The target is a bacterial DUF5655 domain-containing protein, with the sequence: MADTDKAIATQIGNIEKKTGKSMAQLGAAIAKSGKAKHGEIRTWLIETYGLGHGDANLVAHHSLKSDGASAAKASGASTDDVLAEIYAGKKAALRPIHDKLMAAIAKMGDFEIAPKKGYVSLRRKKQFAMLGPKTNDRFELGLNLKDDISDTRVKIVPPGGMCQYIVPLTTADEVDAKIVGYVKRAFDAAG

The starting binder is a nanobody (VHH), with the sequence: QVQLQESGGGLVQSGGSLRLSCAASGNISDFAWMGWYRQAPGNQRELVASINSDGITKYVDSVKGRFTISRDIAENTVYLQMNSLNPEDTAVYYCKGQIAPHGGVFSYWGKGTQVTVSS

A model of the two together, with the target as the first chain:
């Protein structure tokens, strides 16, 4: 079991021990409460069971998933584990960049995450992007796109690599409409 | 646990209309993307229409001008208005939603609703 899987399993075990209820029973209780929004569910869990914010967030998130999210497990079940490992230690400062990119990309349409060591590959019929830290202070966005890009922030990767372009990023504010637009072009080309 | 529930399917004559609904037990404003897929017997499931959290819509070419996807955040529901139906639209229609919490991606499927278009 990867360290992230262990951490999540431990957190779930602590929640179940603290509340005396399984995650399934907590989901049923949430359903009976009539709360439907993530924030409402989180607040209700804190007030009802005395959970900390992190624990309440996990339960609220878990209750909002369906069995379909579990069926994406070959890529999706290990994603939280891989992300925690990738952004561990000093690389945690880069997590906001990843999260901002993923929030924008999730609006683009249907795709799969393939977790790798040190990064995630985003795929449709083929890979369109790679996301991960390069150093403790620098995140890299890889793009699979054959069209020309004229942008000083975008570096050309020599032939034979996993992608055609790399965009180095150090803060989430650098994830702007232009960068998201390049990902959209790669996304469309991959489907 | 988020559940998606489709309704509004049924039998309709060619040229007719149906409106499908997809009610969510979770908050649909948390979904970055929602869409309708369909699957005819012996075929692979195909995307029909989608709408994202910014209200941007997409359609497969075979339904453009005939189908309209919309959502009502207050009713926590996504709709597919299907006009000028023909027998080739006969399929089970599925609702799908996609969220990206904590930098991951999770998808939810409804159980489907049958649409049958008779000639």
């Amino acid at each position: 079991m990867a360290d992230t899987d262990k951490a999540i399993a431990t957190q779930i075990g602590n929640i179940e021990k603290k509340t005396g209820k399984s995650m399934a029973q907590l989901g049923a209780a949430i359903a009976k409460s009539g709360k439907a929004k993530h924030g409402e569910i989180r607040t209700w869990l804190i007030e009802t069971y005395g959970l900390g914010h992190g624990d309440a967030n996990l339960v609220a998130h878990h209750s909002l998933k369906s069995d379909g999210a579990s069926a994406a497990k070959a890529s999706g079940a290990s994603t939280d584990d891989v992300l925690a490992e990738i952004y561990a230690g000093k690389k945690a400062a880069l997590r906001p960049i990843h999260d901002k990119l993923m929030a924008a990309i999730a609006k683009m349409g249907d795709f799969e995450i393939a977790p790798k060591k040190g990064y995630v590959s985003l795929r449709r019929k083929k890979q369109f992007a790679m996301l991960g830290p390069k150093t403790n202070d620098r995140f890299e966005l890889g793009l699979n796109l054959k069209d020309d890009i004229s942008d000083t922030r975008v570096k050309i990767v020599p032939p034979g690599g996993m992608c055609q372009y790399i965009v180095p990023l150090t803060t989430a504010d650098e994830v702007d409409a232009k960068i998201v637009g390049y990902v959209k072009r790669a996304f469309d080309a991959a489907g | 646990q988020v559940q998606l529930q489709e309704s509004g399917g049924g039998l309709v004559q060619s040229g007719g209309s149906l409106r499908l609904s997809c009610a969510a037990s979770g908050n649909i404003s948390d979904f970055a993307w929602m869409g309708w897929y369909r699957q005819a017997p012996g075929n692979q499931r195909e995307l029909v229409a989608s709408i994202n959290s910014d209200g941007i819509t997409k359609y497969v070419d075979s339904v453009k001008g005939r189908f309209t996807i919309s959502r009502d955040i207050a009713e926590n529901t996504v709709y597919l208005q299907m006009n000028s139906l023909n027998p080739e639209d006969t399929a089970v229609y599925y609702c799908k939603g996609q969220i990206a919490p904590h930098g991951g991606v999770f998808s939810y499927w409804g159980k489907g609703t049958q649409v049958t278009v008779s000639s």

All structures and binding effects described here are computed, and none has been measured. Residues are numbered sequentially along each chain, not by an antibody scheme.

The site centres on a target helix carrying Arg95, His98, Asp99, Met102 and Ala106 to Met108, followed by a loop, Gly109 to Phe111, and a strand bearing Ile113. The target's Thr79, Asp80, Leu83, Lys184 and Asp188 border it.

From the binder's CDR1, Ala32 rests on target Ala106 and Lys107, and Trp33 on Gly109 and Asp110. In CDR2, Asn52 and Asp54 hold target Lys107, while Lys58 hydrogen-bonds to the backbone of Met108. Framework Tyr37 and CDR3 Lys96 both engage target Asp110. The rest of CDR3 runs along the helix and the neighbouring loop and strand. Each trial mutates the baseline, meaning the best design so far.

Trial 1. With Gly103Tyr, Gly104Tyr and Phe106Glu in place, predicted binding is much weaker than for the baseline. The variant has no reliable pose. In the baseline, the binder's Gly103 makes a backbone hydrogen bond to target His98, Gly104 grazes target Thr79 and Leu83, and Phe106 lies near target Asp80. Two rings may crowd this stretch of CDR3, and Asp80 may repel the glutamate.

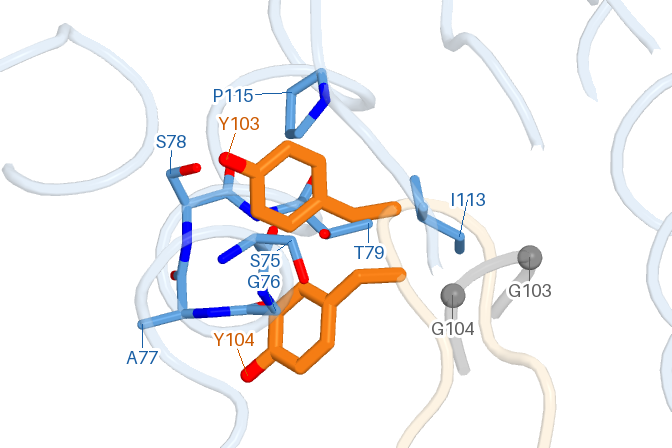
Gly103Tyr and Gly104Tyr laid onto the earlier pose near target Thr79 and Ile113, with old side chains gray, new ones orange and target residues blue. Here and below, any dashes link polar atoms that lie close in one sampled model; some don't hold up in repeat predictions, and the text doesn't count them.

Trial 2. The Asp54Arg, Gln98Met, Gly103Ser variant is dropped, as it is predicted to bind far worse. Again the complex cannot be placed with confidence. The binder's Asp54 forms a salt bridge with target Lys107, so arginine would turn attraction into repulsion. Its Gln98 hydrogen-bonds to the backbone of target Ala106 and Gly109, which methionine cannot do as an amide does.

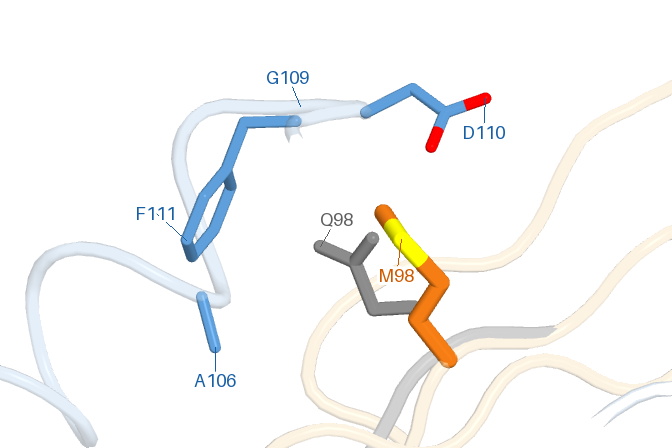
Gln98Met laid onto the earlier pose beside target Ala106, Gly109 and Phe111.

Trial 3. There is reason to expect that Trp33Phe, Lys58Ala and Gly103Tyr together make binding much weaker. The binder shifts, with Phe33 still on target Gly109 but off Asp110, and Ala58 losing the bond to target Met108. Tyr103 leans on target Arg95 in place of the backbone bond to His98. A side chain here may keep the loop from lying close to the helix, although the three mutations cannot be separated.

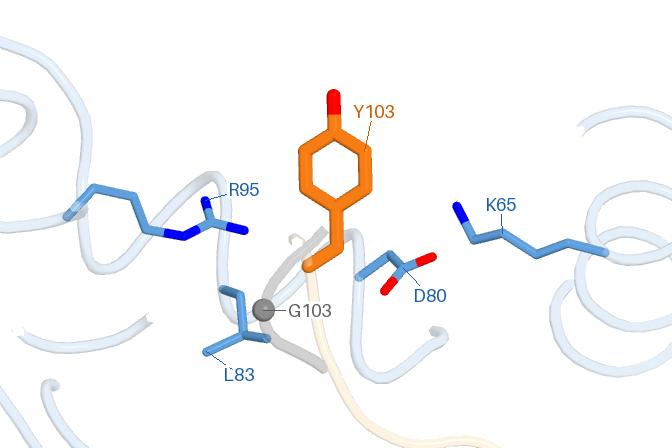
Gly103Tyr near target Leu83 and Arg95, with the old binder laid onto the new pose.

Trial 4. Against the baseline, Lys96Arg, His102Asp and Ser107Trp are predicted to leave a far poorer binder. No dependable pose emerges. Arginine keeps the charge that pairs the binder's Lys96 with target Asp110, but changes its shape. Tryptophan adds considerable bulk where Ser107 only skims that same aspartate. The binder's His102 bonds to target Arg95 through its backbone, so the effect of aspartate is hard to judge.

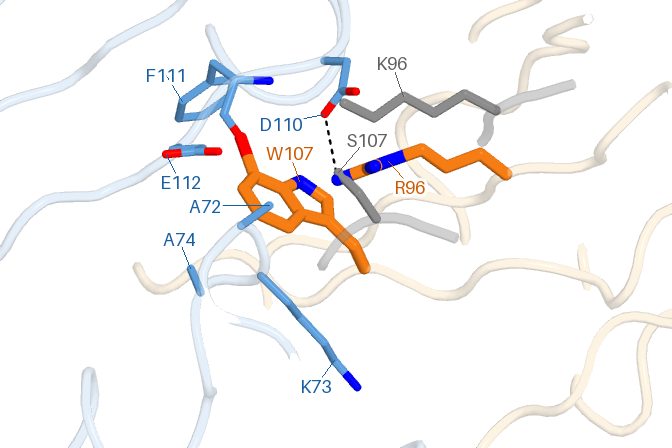
Ser107Trp and Lys96Arg near target Asp110, Phe111 and Glu112.

Trial 5. The sequence containing Ala100Trp and Phe106His is modelled to bind much more loosely. Its position on the target is uncertain. In the baseline, the binder's Ala100 brushes target Met102 and Ala106, and Phe106 brushes target Gly76 and Asp80. A light contact does not imply spare room, and tryptophan may simply not fit against the helix.

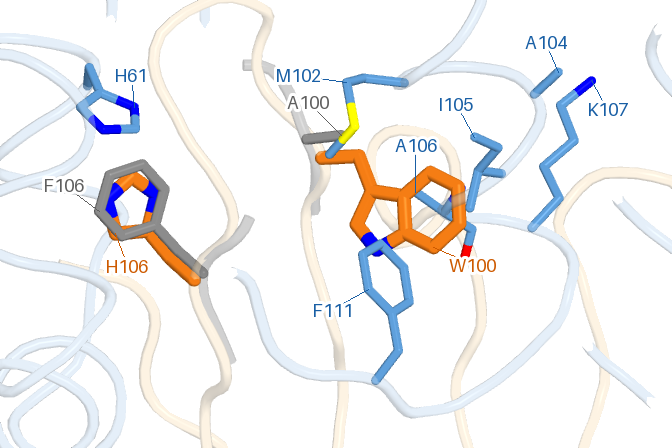
Phe106His and Ala100Trp laid onto the earlier pose, with target Met102, Ala106 and Phe111.

Trial 6. With Trp33Phe and Phe106Tyr in place, predicted binding is stronger than for the baseline. Both mutations are carried forward. Tyr106 keeps the ring and adds a hydroxyl, a good partner for a carboxylate, and it hydrogen-bonds to target Asp80. The smaller Phe33 covers target Gly109 but no longer Asp110. As the pose adjusts, the binder's Val105 adds target Met102 to its packing on Phe111 and Ile113, while its Lys58 loses the bond to Met108.

Neither mutation can take sole credit. Trp33Phe is also present in trial 3, however, which suggests that the loss there owes more to its companions.

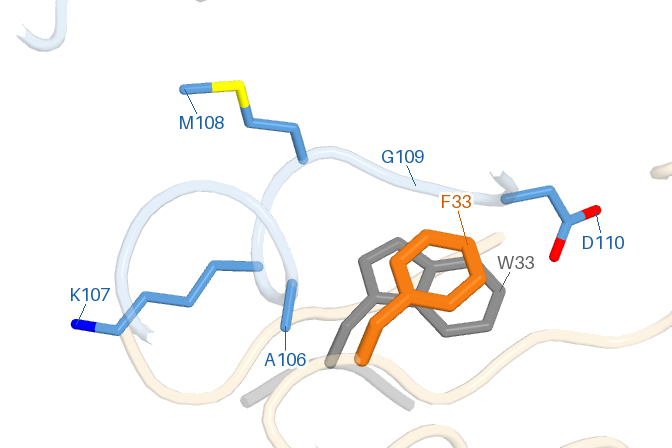
Trp33Phe beside target Gly109 and Asp110.

Trial 7. The Asp54Ile, Ser107Arg variant is set aside, with far worse predicted binding. In a shifted pose, Arg107 gains a hydrogen bond to the backbone of target Phe111, where serine has no steady partner. Ile54, meanwhile, gives up the salt bridge and hardly reaches target Lys107. The new bond apparently fails to repay the lost charge pair and the movement of the binder.

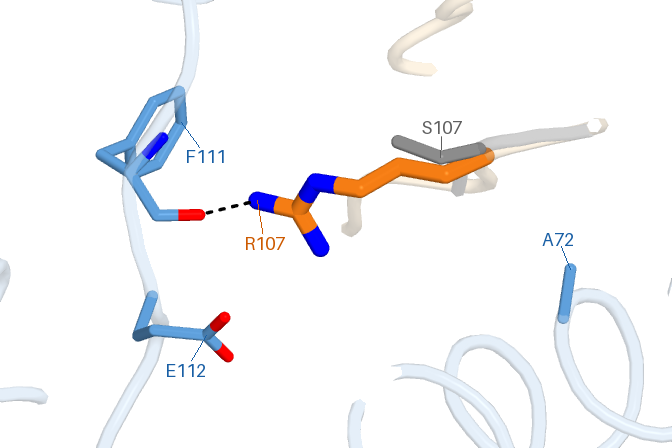
Ser107Arg near target Phe111 and Glu112, with the old binder laid onto the new pose.

Trial 8. There is reason to expect that Asn52Arg and Ser107Ala make binding weaker. The binder's Asn52 both packs against target Lys107 and hydrogen-bonds to its backbone, whereas Arg52 only grazes it. The binder's Asp54 loses its salt bridge too. Ala107 merely brushes target Ser70, so the likelier cause is a long, positive side chain disturbing the grip on the lysine.

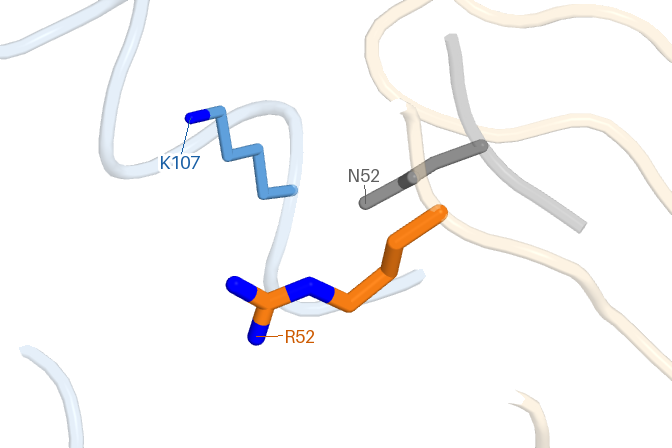
Asn52Arg beside target Lys107.

Trial 9. Against the baseline, Ser53Val, Tyr106Glu and Tyr108Asp are predicted to leave a much poorer binder. There is no trustworthy pose. Glutamate would replace the binder's hydrogen bond to target Asp80 with a like charge. Its Ser53 only skirts target Lys107 and its Tyr108 has no steady contact, so the contacts say little about those two mutations.

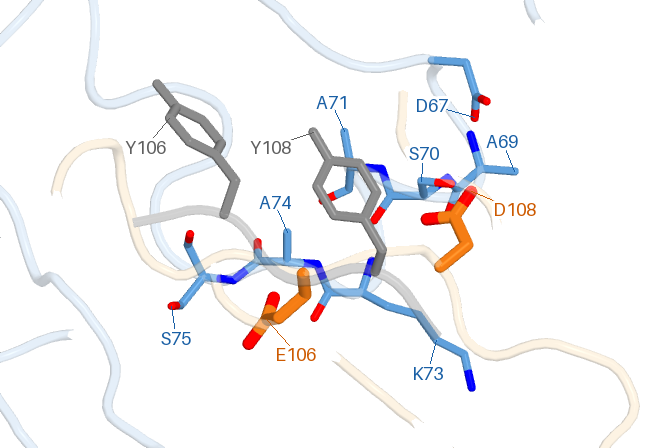
Tyr106Glu and Tyr108Asp laid onto the earlier pose near target Ala69, Lys73 and Ser75.

Trial 10. The sequence containing Gly103Gln, Tyr106Asn and Ser107Asn is computed to bind far more loosely. It too lacks a settled pose. Asn106 may be too short to reach target Asp80 as tyrosine does. Tyrosine, serine and now glutamine have each replaced the binder's Gly103 in a large loss, which suggests, without isolating it, that the approach to target His98 favors glycine.

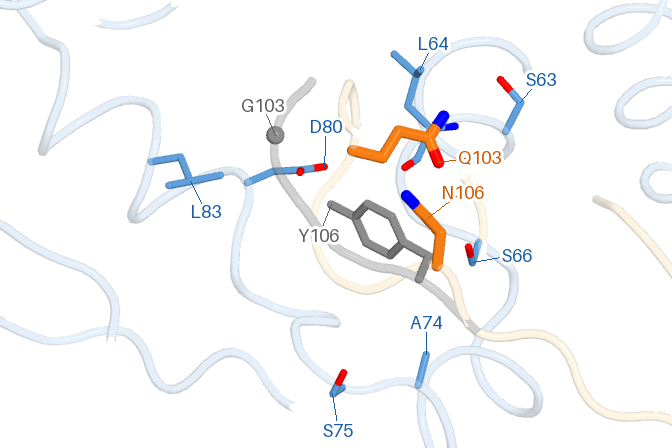
Gly103Gln and Tyr106Asn laid onto the earlier pose near target Asp80 and Leu83.

Trial 11. With Gln98Val, His102Gln and Tyr108His in place, predicted binding is much weaker than for the baseline. Val98 loses the hydrogen bonds to target Ala106 and Gly109 and finds no replacement. Gln102 keeps the backbone bond to target Arg95, and His108, like the tyrosine, has no steady partner. The shifted binder regains contacts from Phe33 to target Asp110 and from Lys58 to Met108, yet still fares worse. The missing amide at position 98 is the leading suspect.

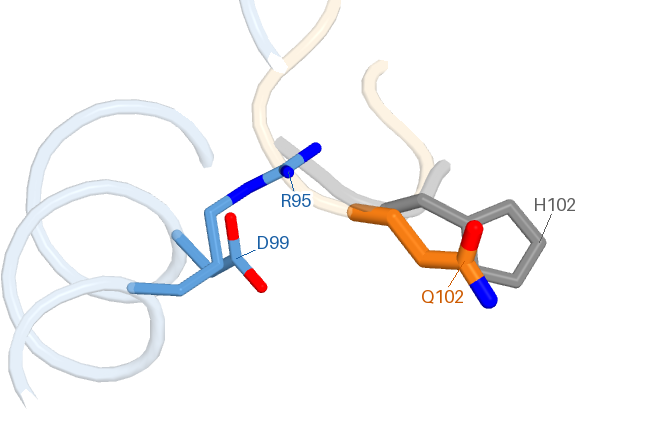
His102Gln near target Arg95 and Asp99, with the old binder laid onto the new pose.

Trial 12. The Ser53His, Gln98Met, Tyr108Phe variant is not kept, since its predicted binding is far worse. Met98 packs against target Ala106 and Phe111 but makes no hydrogen bonds, while His53 and Phe108 have no lasting contact. The pose moves, bringing the binder's Phe33 onto target Asp110 but taking its Tyr37 off that residue and its Ala32 off Lys107. Filling the space at position 98 seems a poor substitute for satisfying the target's backbone.

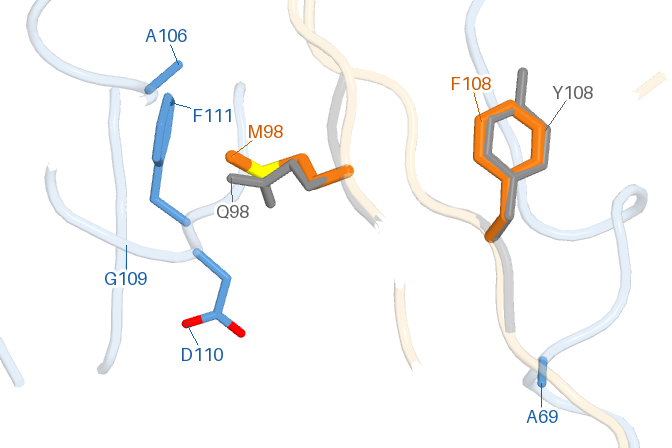
Gln98Met and Tyr108Phe with target Ala69, Ala106 and Phe111, the old binder laid onto the new pose.

Trial 13. There is reason to expect that Phe33Gly, Lys58His and Tyr106Trp make binding much weaker. In the altered pose, Gly33 leaves target Gly109 uncovered and only grazes Ala106. Trp106 rests on target Gly76 instead of bonding to Asp80. His58 removes a positive charge near target Lys184, but any relief is outweighed. A target glycine exposes flat backbone that suits a ring, so losing Phe33 plausibly matters.

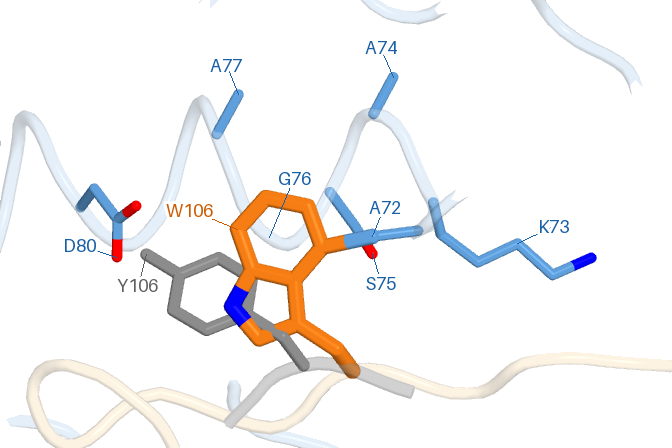
Tyr106Trp near target Gly76 and Asp80.

Trial 14. Against the baseline, Lys96Asn, Ser107Gln and Tyr108Asn are predicted to leave a far poorer binder. No convincing complex is obtained. Of the three binder residues replaced, only Lys96 has a steady contact. Asparagine is short and neutral and cannot reproduce its salt bridge to target Asp110, which is the simplest explanation.

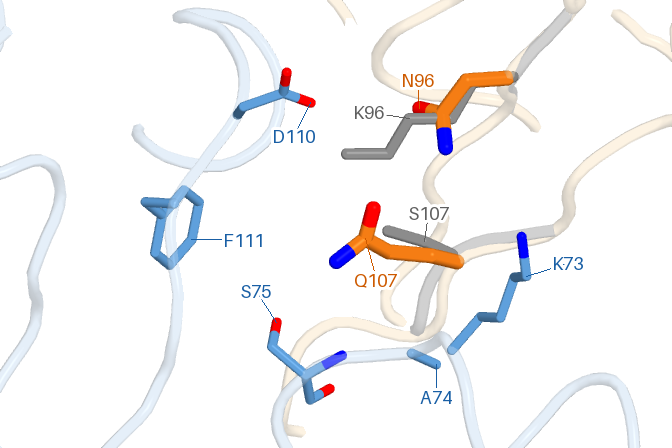
Ser107Gln and Lys96Asn laid onto the earlier pose near target Asp110 and Phe111.

Trial 15. The sequence containing Phe33Tyr, Gly104Ile and Val105Pro is predicted to bind more tightly. It becomes the baseline. Tyr33 keeps target Gly109 and extends onto Met108. Ile104 packs against target Thr79 and Asp80, where glycine makes only glancing contacts. Pro105 preserves the nonpolar contact with target Met102, Phe111 and Ile113, and may stiffen the loop.

The pose shifts, and the binder loses both Tyr37's packing on target Asp110 and Tyr106's bond to Asp80, so neither appears essential. Better packing plausibly explains the gain, but the credit belongs to the set.

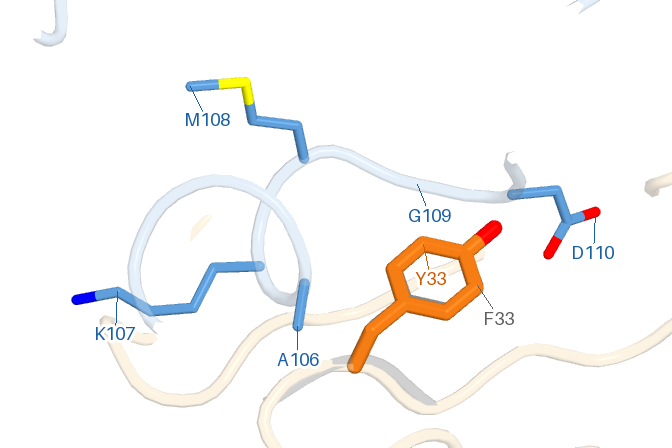
Phe33Tyr beside target Met108 and Gly109, with the old binder laid onto the new pose.

Trial 16. With Asn52Asp, Ser53Asp and Tyr106Phe in place, predicted binding is much weaker than for the baseline. Asp53 gains packing and a salt bridge with target Lys107, and the shift returns the binder's Tyr37 to target Asp110. Asp52, however, loses the packing and backbone bond that asparagine makes with Lys107. Position 106 has no steady contact before or after. The lost amide may be responsible, as may the crowding of three negative charges at binder positions 52 to 54.

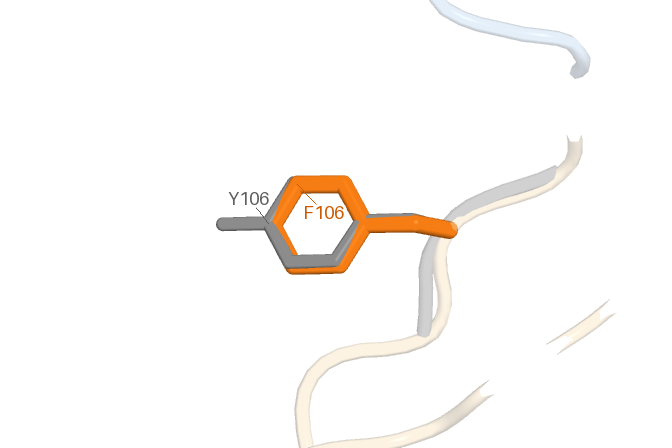
Tyr106Phe with the old binder laid onto the new pose, and no target residue close enough to draw.

The best design overall comes from trial 15 and carries Trp33Tyr, Gly104Ile, Val105Pro and Phe106Tyr relative to the start. It is predicted to bind far better than the starting nanobody, with a confidently modelled interface. Its sequence is: QVQLQESGGGLVQSGGSLRLSCAASGNISDFAYMGWYRQAPGNQRELVASINSDGITKYVDSVKGRFTISRDIAENTVYLQMNSLNPEDTAVYYCKGQIAPHGIPYSYWGKGTQVTVSS

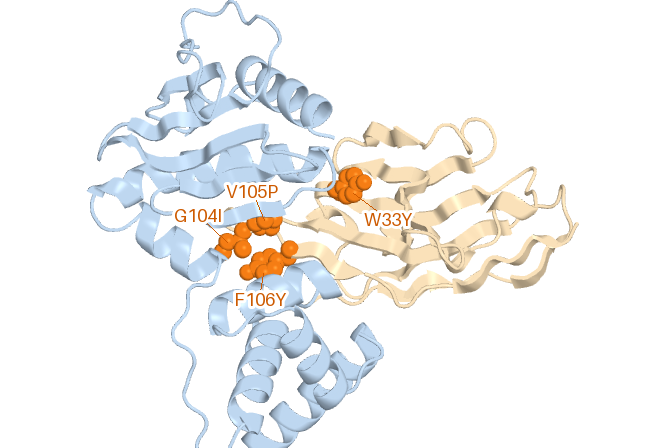
The whole final complex, with the target pale blue, the binder pale orange and side chains that differ from the start as orange spheres.

What does this target want from a binder? The predictions favor a polar core that is left intact: Asn52 and Asp54 on target Lys107, Lys96 on target Asp110, and Gln98 on the backbone of target Ala106 and Gly109. They also favor glycine at binder position 103, whose backbone bonds to target His98 and Asp99, next to His102's backbone bond to Arg95.

Around that core, they favor close packing. This means a small Ala32 against target Ala106 and Lys107, a ring at binder position 33 over Gly109, isoleucine at 104 against Thr79 and Asp80, and a compact nonpolar residue at 105 on Met102, Phe111 and Ile113. Tyrosine at binder position 106 belongs to both improved designs, although its hydrogen bond does not persist.

The predictions argue against positive charge facing target Lys107, negative charge facing Asp80, a nonpolar residue at binder position 98, any of the side chains tried at 103, and bulk at 100 or 107. Since every trial combines mutations, these preferences are inferences. In these models, a new contact does not make up for disturbing the polar core.